An arginine projects from a helix of the target, a bacterial MarR family EPS-associated transcriptional regulator, and meets side chains from two helices of a 93-residue minibinder. All structures here are computed, and each mutation's effect on binding is estimated by a model rather than measured.

Target sequence: MNQEEIELEILKNTGKVISHKTLAEEVGYSVGKVNYVLRGLIEKGLIKAERFINSDKKLQYKYLLTEKGIKEKVDITQRFIDRKKAEYDKLQAEMELYKKQYNYAKESVVK

Starting binder: SELEEKITNIKDESFGILVYIQHEASELRREAREAGNQEFVAKAEYILGEVDHYEDAVNQSDDLEELKIIKKAVEALDEELEKIEEAYEEAMQ

Co-folded model of the target and the binder:
């Protein structure tokens, strides 16, 4: 999973109270890697952080999309779609090549 | 292991505080720049430099006792930022 994909997964998990540990478990990466990506998203102005004190007097954090973050989430998603389309087209072309190789080998044996 | 889980938990706690400090100090810097208040721009930039320092310290440590010391320093940085924010609000009244 490349960095944009990790960013997208984190952007999908905004709007709820979540720790770095829980977020790391959700996206399948280390706490350090998630922290690195979160820092980048804040630096870019794509998310903001809010701090809460829950009923047990414990600090909790919530990450929210900014307007810029919403736009970037759309842009990243579109780039991901484009990459998947390209991967699909490549596999289709490879399959067609393999089919031609099979048909050529089959015609040579019959003849 | 139990030790590896404790290390992960304390790193999680320190990173959470540091990310929050980064966000708040960046907002202070932006507000102070807009107001032309270079004293508080400098104070915000100092805090952001300390965030970078402690981020590196947390990332480079696998020693639980060292990480406990780092977390206490991160908590003190959080308190320092709160005092700077209070002073800024008073200055801008």
């Amino acid at each position: 999973m490349n960095q944009e994909e990790i960013e997208l997964e984190i952007l999908k998990n905004t709007g709820k109270v979540i720790s770095h540990k829980t977020l790391a478990e959700e996206v399948g990466y280390s706490v350090g890697k998630v922290n690195y990506v979160l820092r980048g998203l804040i630096e870019k102005g794509l998310i903001k952080a809010e701090r809460f004190i829950n009923s047990d007097k414990k600090l909790q954090y919530k990450y929210l999309l900014t307007e810029k973050g919403i736009k970037e989430k759309v842009d990243i998603t579109q780039r991901f779609i484009d990459r998947k389309k390209a991967e699909y087209d490549k596999l289709q072309a490879e399959m067609e090549l393999y089919k031609k190789q099979y048909n050529y080998a089959k015609e040579s044996v019959v003849k | 292991s139990e030790l590896e889980e404790k290390i992960t938990n304390i790193k999680d706690e320190s990173f959470g505080i540091l990310v929050y400090i980064q966000h708040e100090a960046s907002e202070l810097r932006r507000e102070a720049r807009e107001a032309g208040n270079q004293e508080f721009v400098a104070k915000a930039e100092y805090i952001l430099g300390e965030v970078d320092h402690y981020e590196d310290a947390v990332n480079q440590s696998d020693d639980l006792e060292e990480l406990k010391i780092i977390k206490k320093a991160v908590e003190a940085l959080d308190e320092e930022l709160e005092k700077i924010e209070e002073a800024y609000e008073e200055a801008m009244q």

## Step 1: Asn59 to Arg

Mutating Asn59 to Arg in binder helix 2 gives a large predicted loss against the starting design. The asparagine only grazes target Gly32, and the mutant has no reliable bound arrangement. A long, positive side chain may fit poorly so near the target helix.

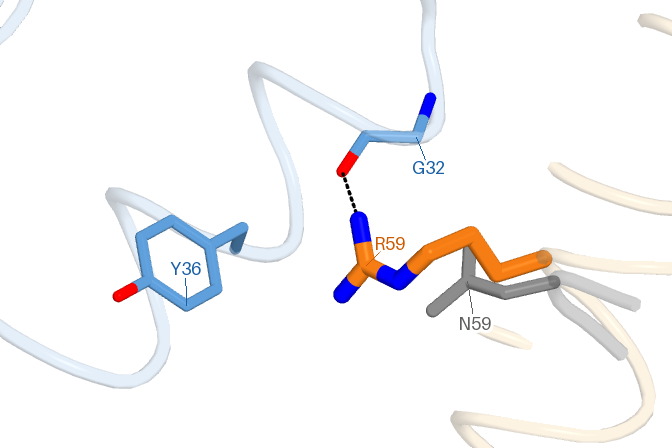
Asn59 to Arg, with the old side chain in gray, the new one in orange, and target Gly32 and Tyr36 in blue. Only one of the repeated predictions is pictured each time, with dashes for its possible hydrogen bonds; only those that persist from model to model count as bonds in the text.

## Step 2: Glu55 to His

Glu55 to His, also in helix 2, is predicted to be deleterious. The glutamate hydrogen-bonds to target Asn35 and lies against Arg39. The histidine's contacts are uncertain, but it probably suits this polar, positive patch less well than a carboxylate.

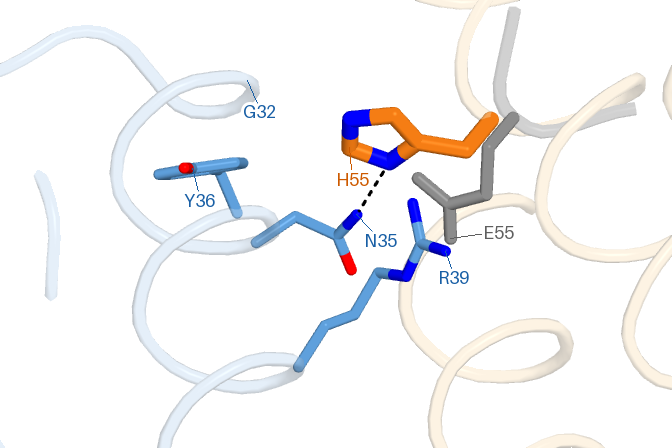
Glu55 to His beside target Asn35 and Arg39.

## Step 3: Gln22 to Phe

With Gln22 changed to Phe in helix 1, the binder outperforms the starting design in silico and becomes the running best. Glutamine hydrogen-bonds to the backbone and side chain of target Arg39 and rests against Arg39 and Ile42. Phenylalanine gives up those bonds but covers both residues and Glu43, suggesting that broader packing is worth more here.

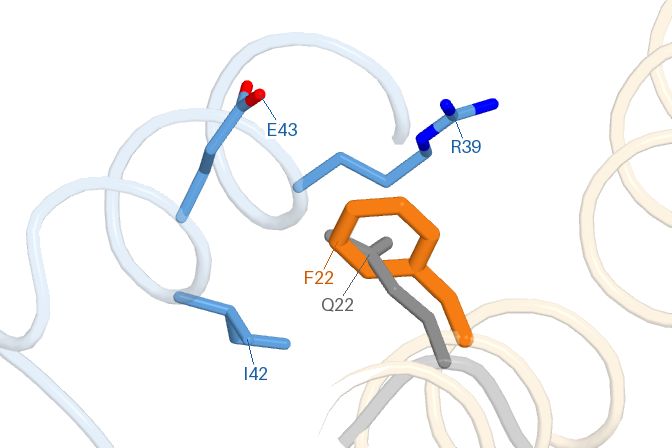
Gln22 to Phe with target Arg39, Ile42 and Glu43.

## Step 4: Thr8 to Ser

Thr8 to Ser in helix 1 is predicted to be neutral, and threonine stays. Threonine leans on target Lys21, whereas serine, lacking the methyl group, hardly reaches it. That contact appears to contribute little.

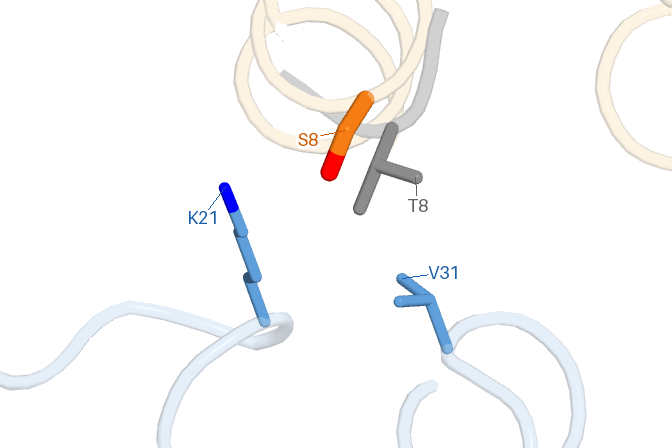
Thr8 to Ser near target Lys21 and Val31.

## Step 5: Val19 to Thr

Changing Val19 to Thr in helix 1 is predicted to be tolerated, leaving the running best unchanged. The similarly shaped threonine keeps valine's packing against target His20 and Tyr63 and adds hydrogen bonds to His20 and Asn35. These may only repay the cost of burying a hydroxyl.

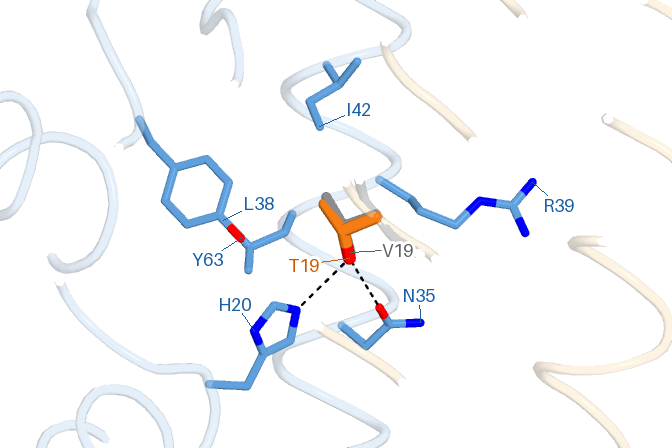
Val19 to Thr among target residues including His20, Asn35 and Tyr63.

## Step 6: Val19 to Trp

At the same position, Val19 to Trp is predicted to be severely damaging. Valine fits against target His20 and Tyr63, while the tryptophan variant cannot be placed with confidence. The indole is probably too large for the space.

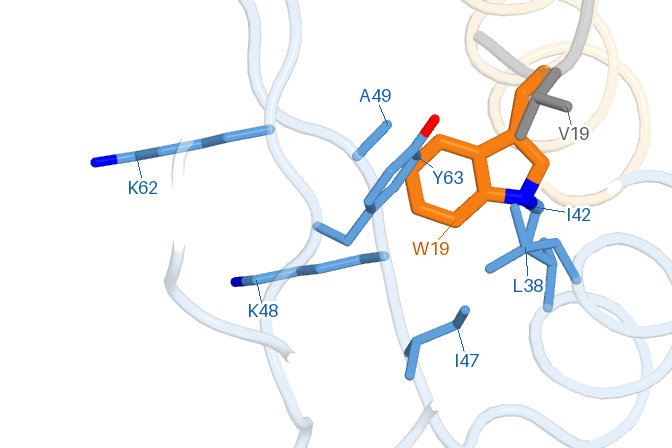
Val19 to Trp with target Leu38, Ile42, Ile47 and Tyr63.

## Step 7: Asp78 to Asn

Asp78 to Asn in helix 3 brings a predicted loss. Aspartate forms a salt bridge with target Arg51, which asparagine only brushes. Since the two side chains are nearly the same size, the missing charge is the likely cause.

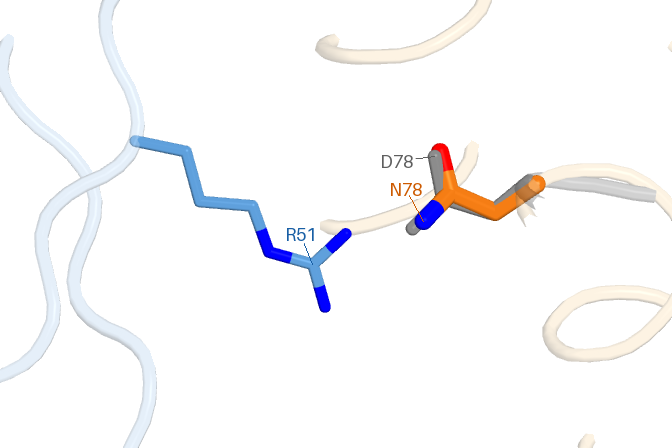
Asp78 to Asn opposite target Arg51.

## Step 8: Asp12 to Asn

In helix 1, Asp12 to Asn is predicted to be beneficial and is carried forward with Phe22. Both side chains hydrogen-bond to the backbone of target His20 and Lys21, and asparagine keeps the packing against Lys21 while losing that against His20. The contacts do not explain the gain, though a neutral group may be easier to bury there.

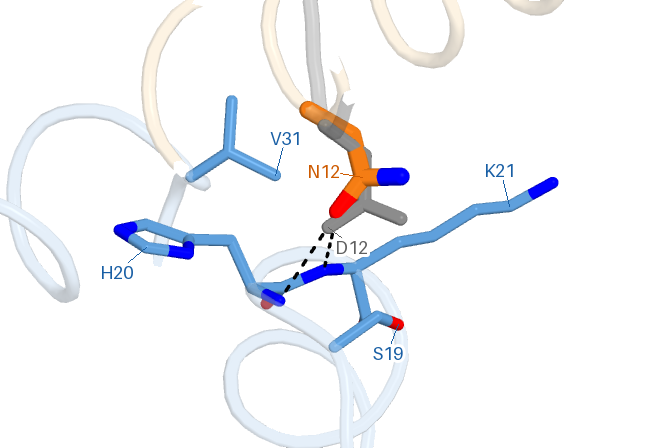
Asp12 to Asn beside target Ser19, His20 and Lys21.

## Step 9: Tyr20 to Glu

The helix 1 mutation Tyr20 to Glu underperforms the running best in silico by a wide margin. Tyrosine lies across target Ala49, Glu50, Arg51 and Tyr61, all in strands, and no dependable binding geometry emerges with glutamate. A negative charge near Arg51 apparently cannot replace the ring.

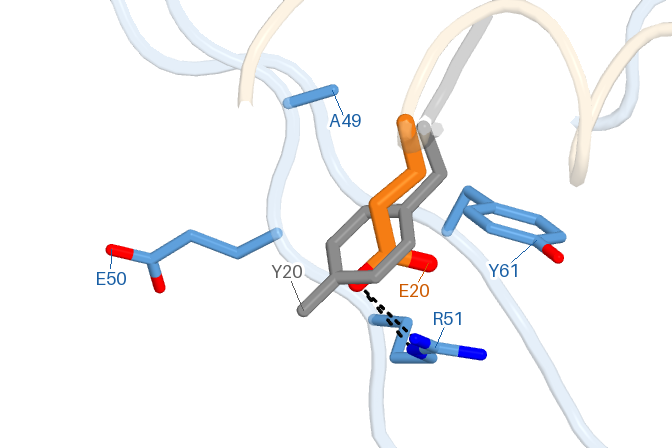
Tyr20 to Glu with target Ala49, Glu50, Arg51 and Tyr61.

## Step 10: Tyr20 to Asp

Tyr20 to Asp produces a large predicted loss as well. Aspartate is shorter still, and its position against the target is unresolved. Both acidic variants suggest that the strand surface favors a broad, uncharged side chain.

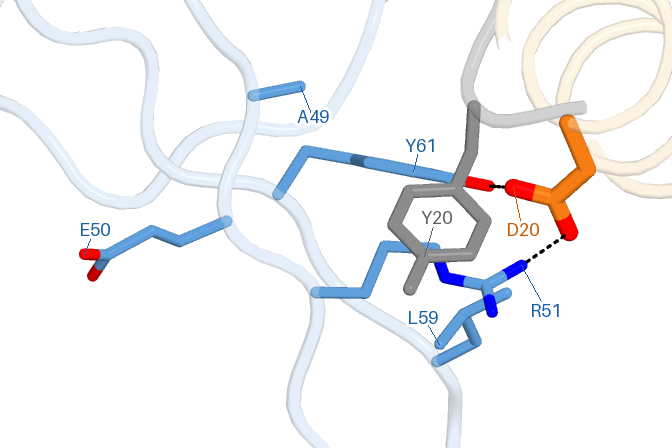
Tyr20 to Asp with target Ala49, Glu50, Arg51, Leu59 and Tyr61.

## Step 11: Ile17 to Leu

Ile17 to Leu in helix 1 is predicted to be strongly deleterious. Isoleucine makes only marginal contact with target Tyr61, to which leucine hydrogen-bonds through its backbone. Elsewhere, target Lys21 loses its salt bridge with binder Glu5 and its backbone hydrogen bond with binder Asn12. The altered branching may shift how the helix sits.

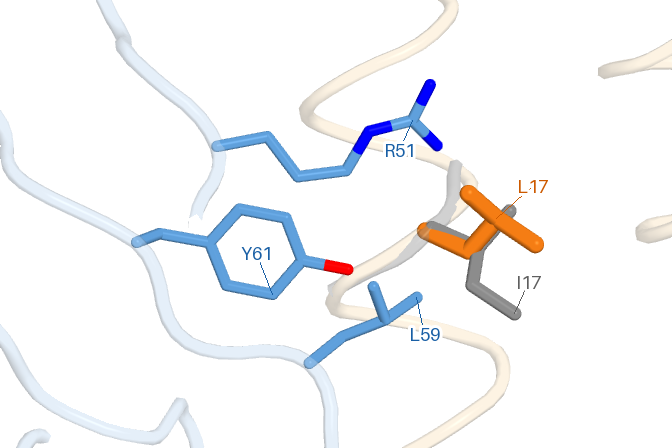
Ile17 to Leu near target Arg51, Leu59 and Tyr61.

## Step 12: Phe15 to Thr

Mutating Phe15 to Thr in helix 1 leads to a steep predicted loss. The ring nestles among target His20, Val31, Gly32 and Asn35, and without it the modelled complex is unreliable. Threonine is probably too small to fill the room left by the glycine.

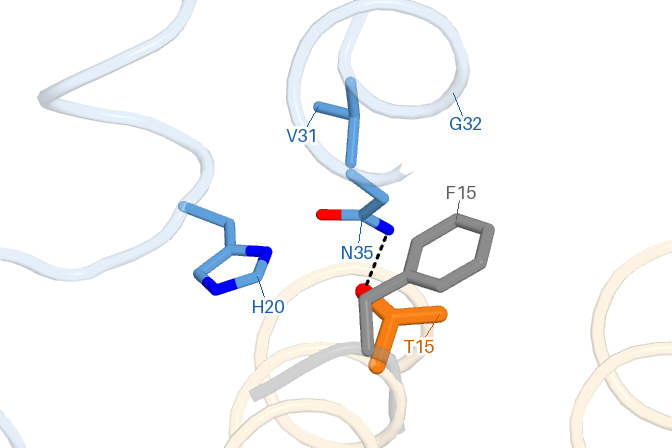
Phe15 to Thr with target His20, Val31, Gly32 and Asn35.

## Step 13: Glu55 to Leu

Glu55 to Leu in helix 2 is predicted to be highly damaging. In the running best, glutamate hydrogen-bonds to target Asn35 and both packs and forms a salt bridge with Arg39. Leucine keeps only the packing. Binder Ile17 gains contact with target Tyr61, but binder Glu5 loses its salt bridge to target Lys21, and binder Phe15 leaves target Gly32. Together with the histidine result, this suggests that the carboxylate helps seat the binder.

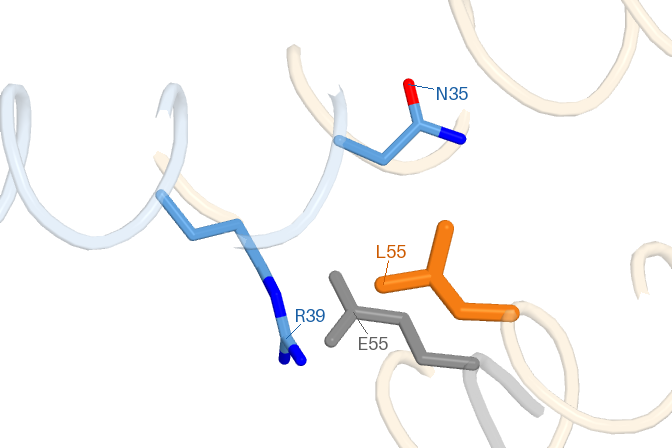
Glu55 to Leu beside target Asn35 and Arg39.

## Step 14: Asp63 to Ser

Asp63 to Ser, in a binder loop, yields essentially no predicted change and is not kept. Neither side chain has a lasting contact with the target, which probably explains the result.

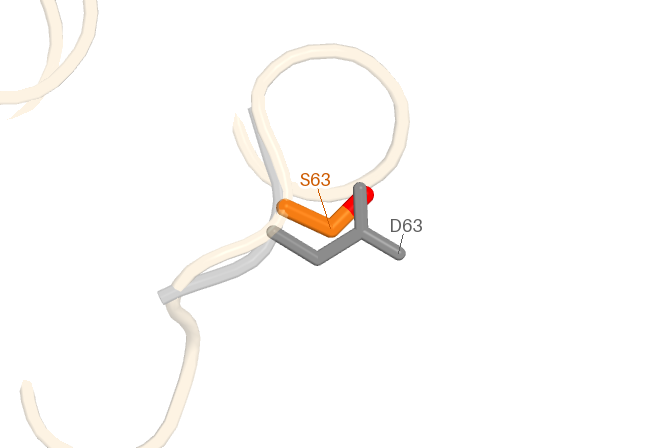
Asp63 to Ser, with no target residue close enough to be drawn.

## Step 15: Asn12 to Ser

Asn12 to Ser in helix 1 is predicted to be advantageous and enters the running best. Serine preserves the hydrogen bonds to the backbone of target His20 and Lys21 and packs against both, where asparagine packs only against Lys21. A smaller neutral group may allow a closer fit.

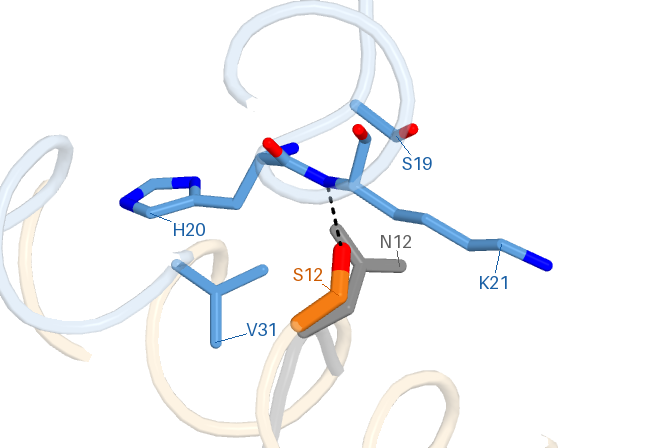
Asn12 to Ser beside target Ser19, His20 and Lys21.

## Step 16: Val19 to Phe

With Val19 changed to Phe in helix 1, the binder greatly underperforms in silico. Valine now contacts target His20, Leu38, Arg39 and Tyr63, and phenylalanine trades Arg39 for Ile42, Ile47 and Ala49. Meanwhile, binder Lys11 parts from target Val31, and binder Tyr20 from target Ala49. As with tryptophan, bulk is the likely problem, since the ring reaches further at its neighbors' expense.

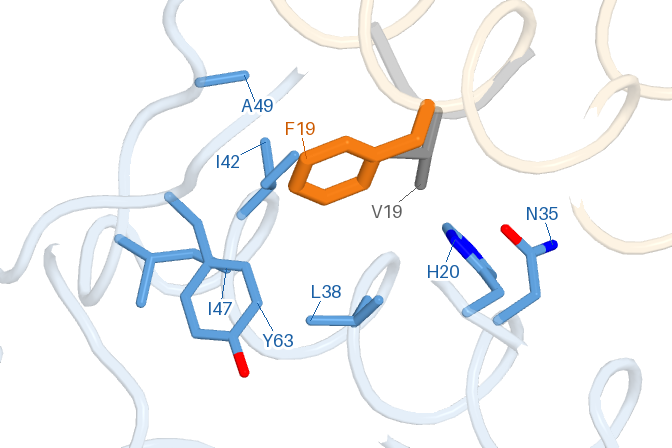
Val19 to Phe among target His20, Leu38, Ile42, Ile47, Ala49 and Tyr63.

## Step 17: Asp52 to Leu

Asp52 to Leu in helix 2 is predicted to be neutral, so aspartate remains. Its salt bridge with target Arg39 gives way to packing against the same residue. Contact with the arginine's aliphatic stem may offset the lost charge pair.

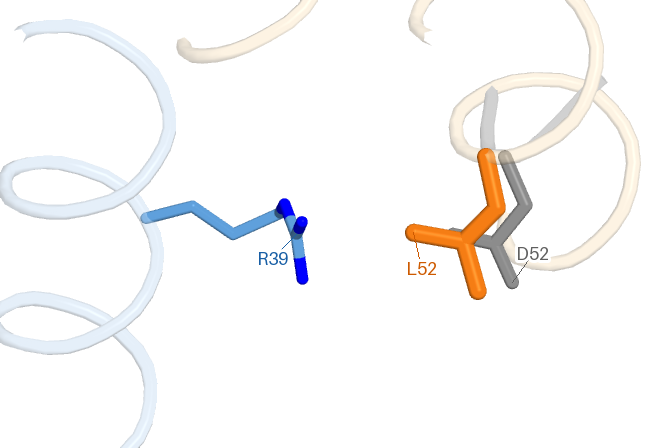
Asp52 to Leu opposite target Arg39.

## The best design and what the target favors

The best design carries Gln22 to Phe and Asp12 to Ser, a large predicted gain over the start.

Final binder: SELEEKITNIKSESFGILVYIFHEASELRREAREAGNQEFVAKAEYILGEVDHYEDAVNQSDDLEELKIIKKAVEALDEELEKIEEAYEEAMQ

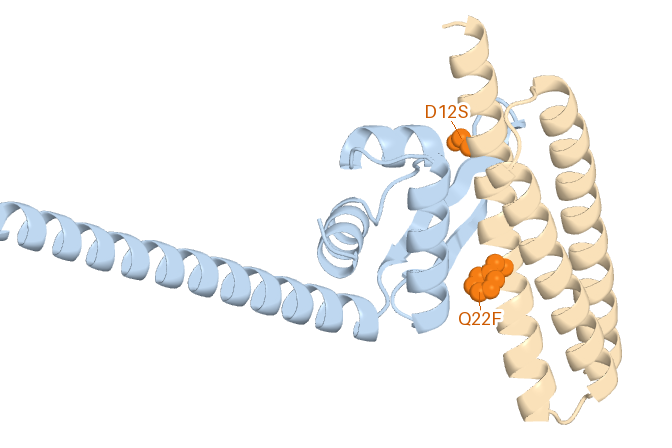
The final complex, with the target in pale blue, the binder in pale orange, and the changed side chains, Ser12 and Phe22, as orange spheres.

The predictions favor an interface carried mainly by binder helix 1, with aromatic rings at three sites: Phe15 over target Val31 and Gly32, Tyr20 on the target's strands, and Phe22 across target Arg39, Ile42 and Glu43. Between them, position 19 does best with a compact side chain such as valine or threonine. Position 12 favors a small, neutral group that hydrogen-bonds to the backbone of target His20 and Lys21. Binder His23 also meets the target around Ala49, but is untested.

On the other helices, the predictions favor carboxylates at binder Glu55, facing target Asn35 and Arg39, and at binder Asp78, facing target Arg51. Binder positions 8, 52 and 63 each tolerate the one substitution tried. The changes to avoid in the binder, by these predictions, are a bulky ring at 19, threonine at 15, an acid at 20, loss of the charge at 55 or 78, arginine at 59, and even the conservative exchange of Ile17 to Leu.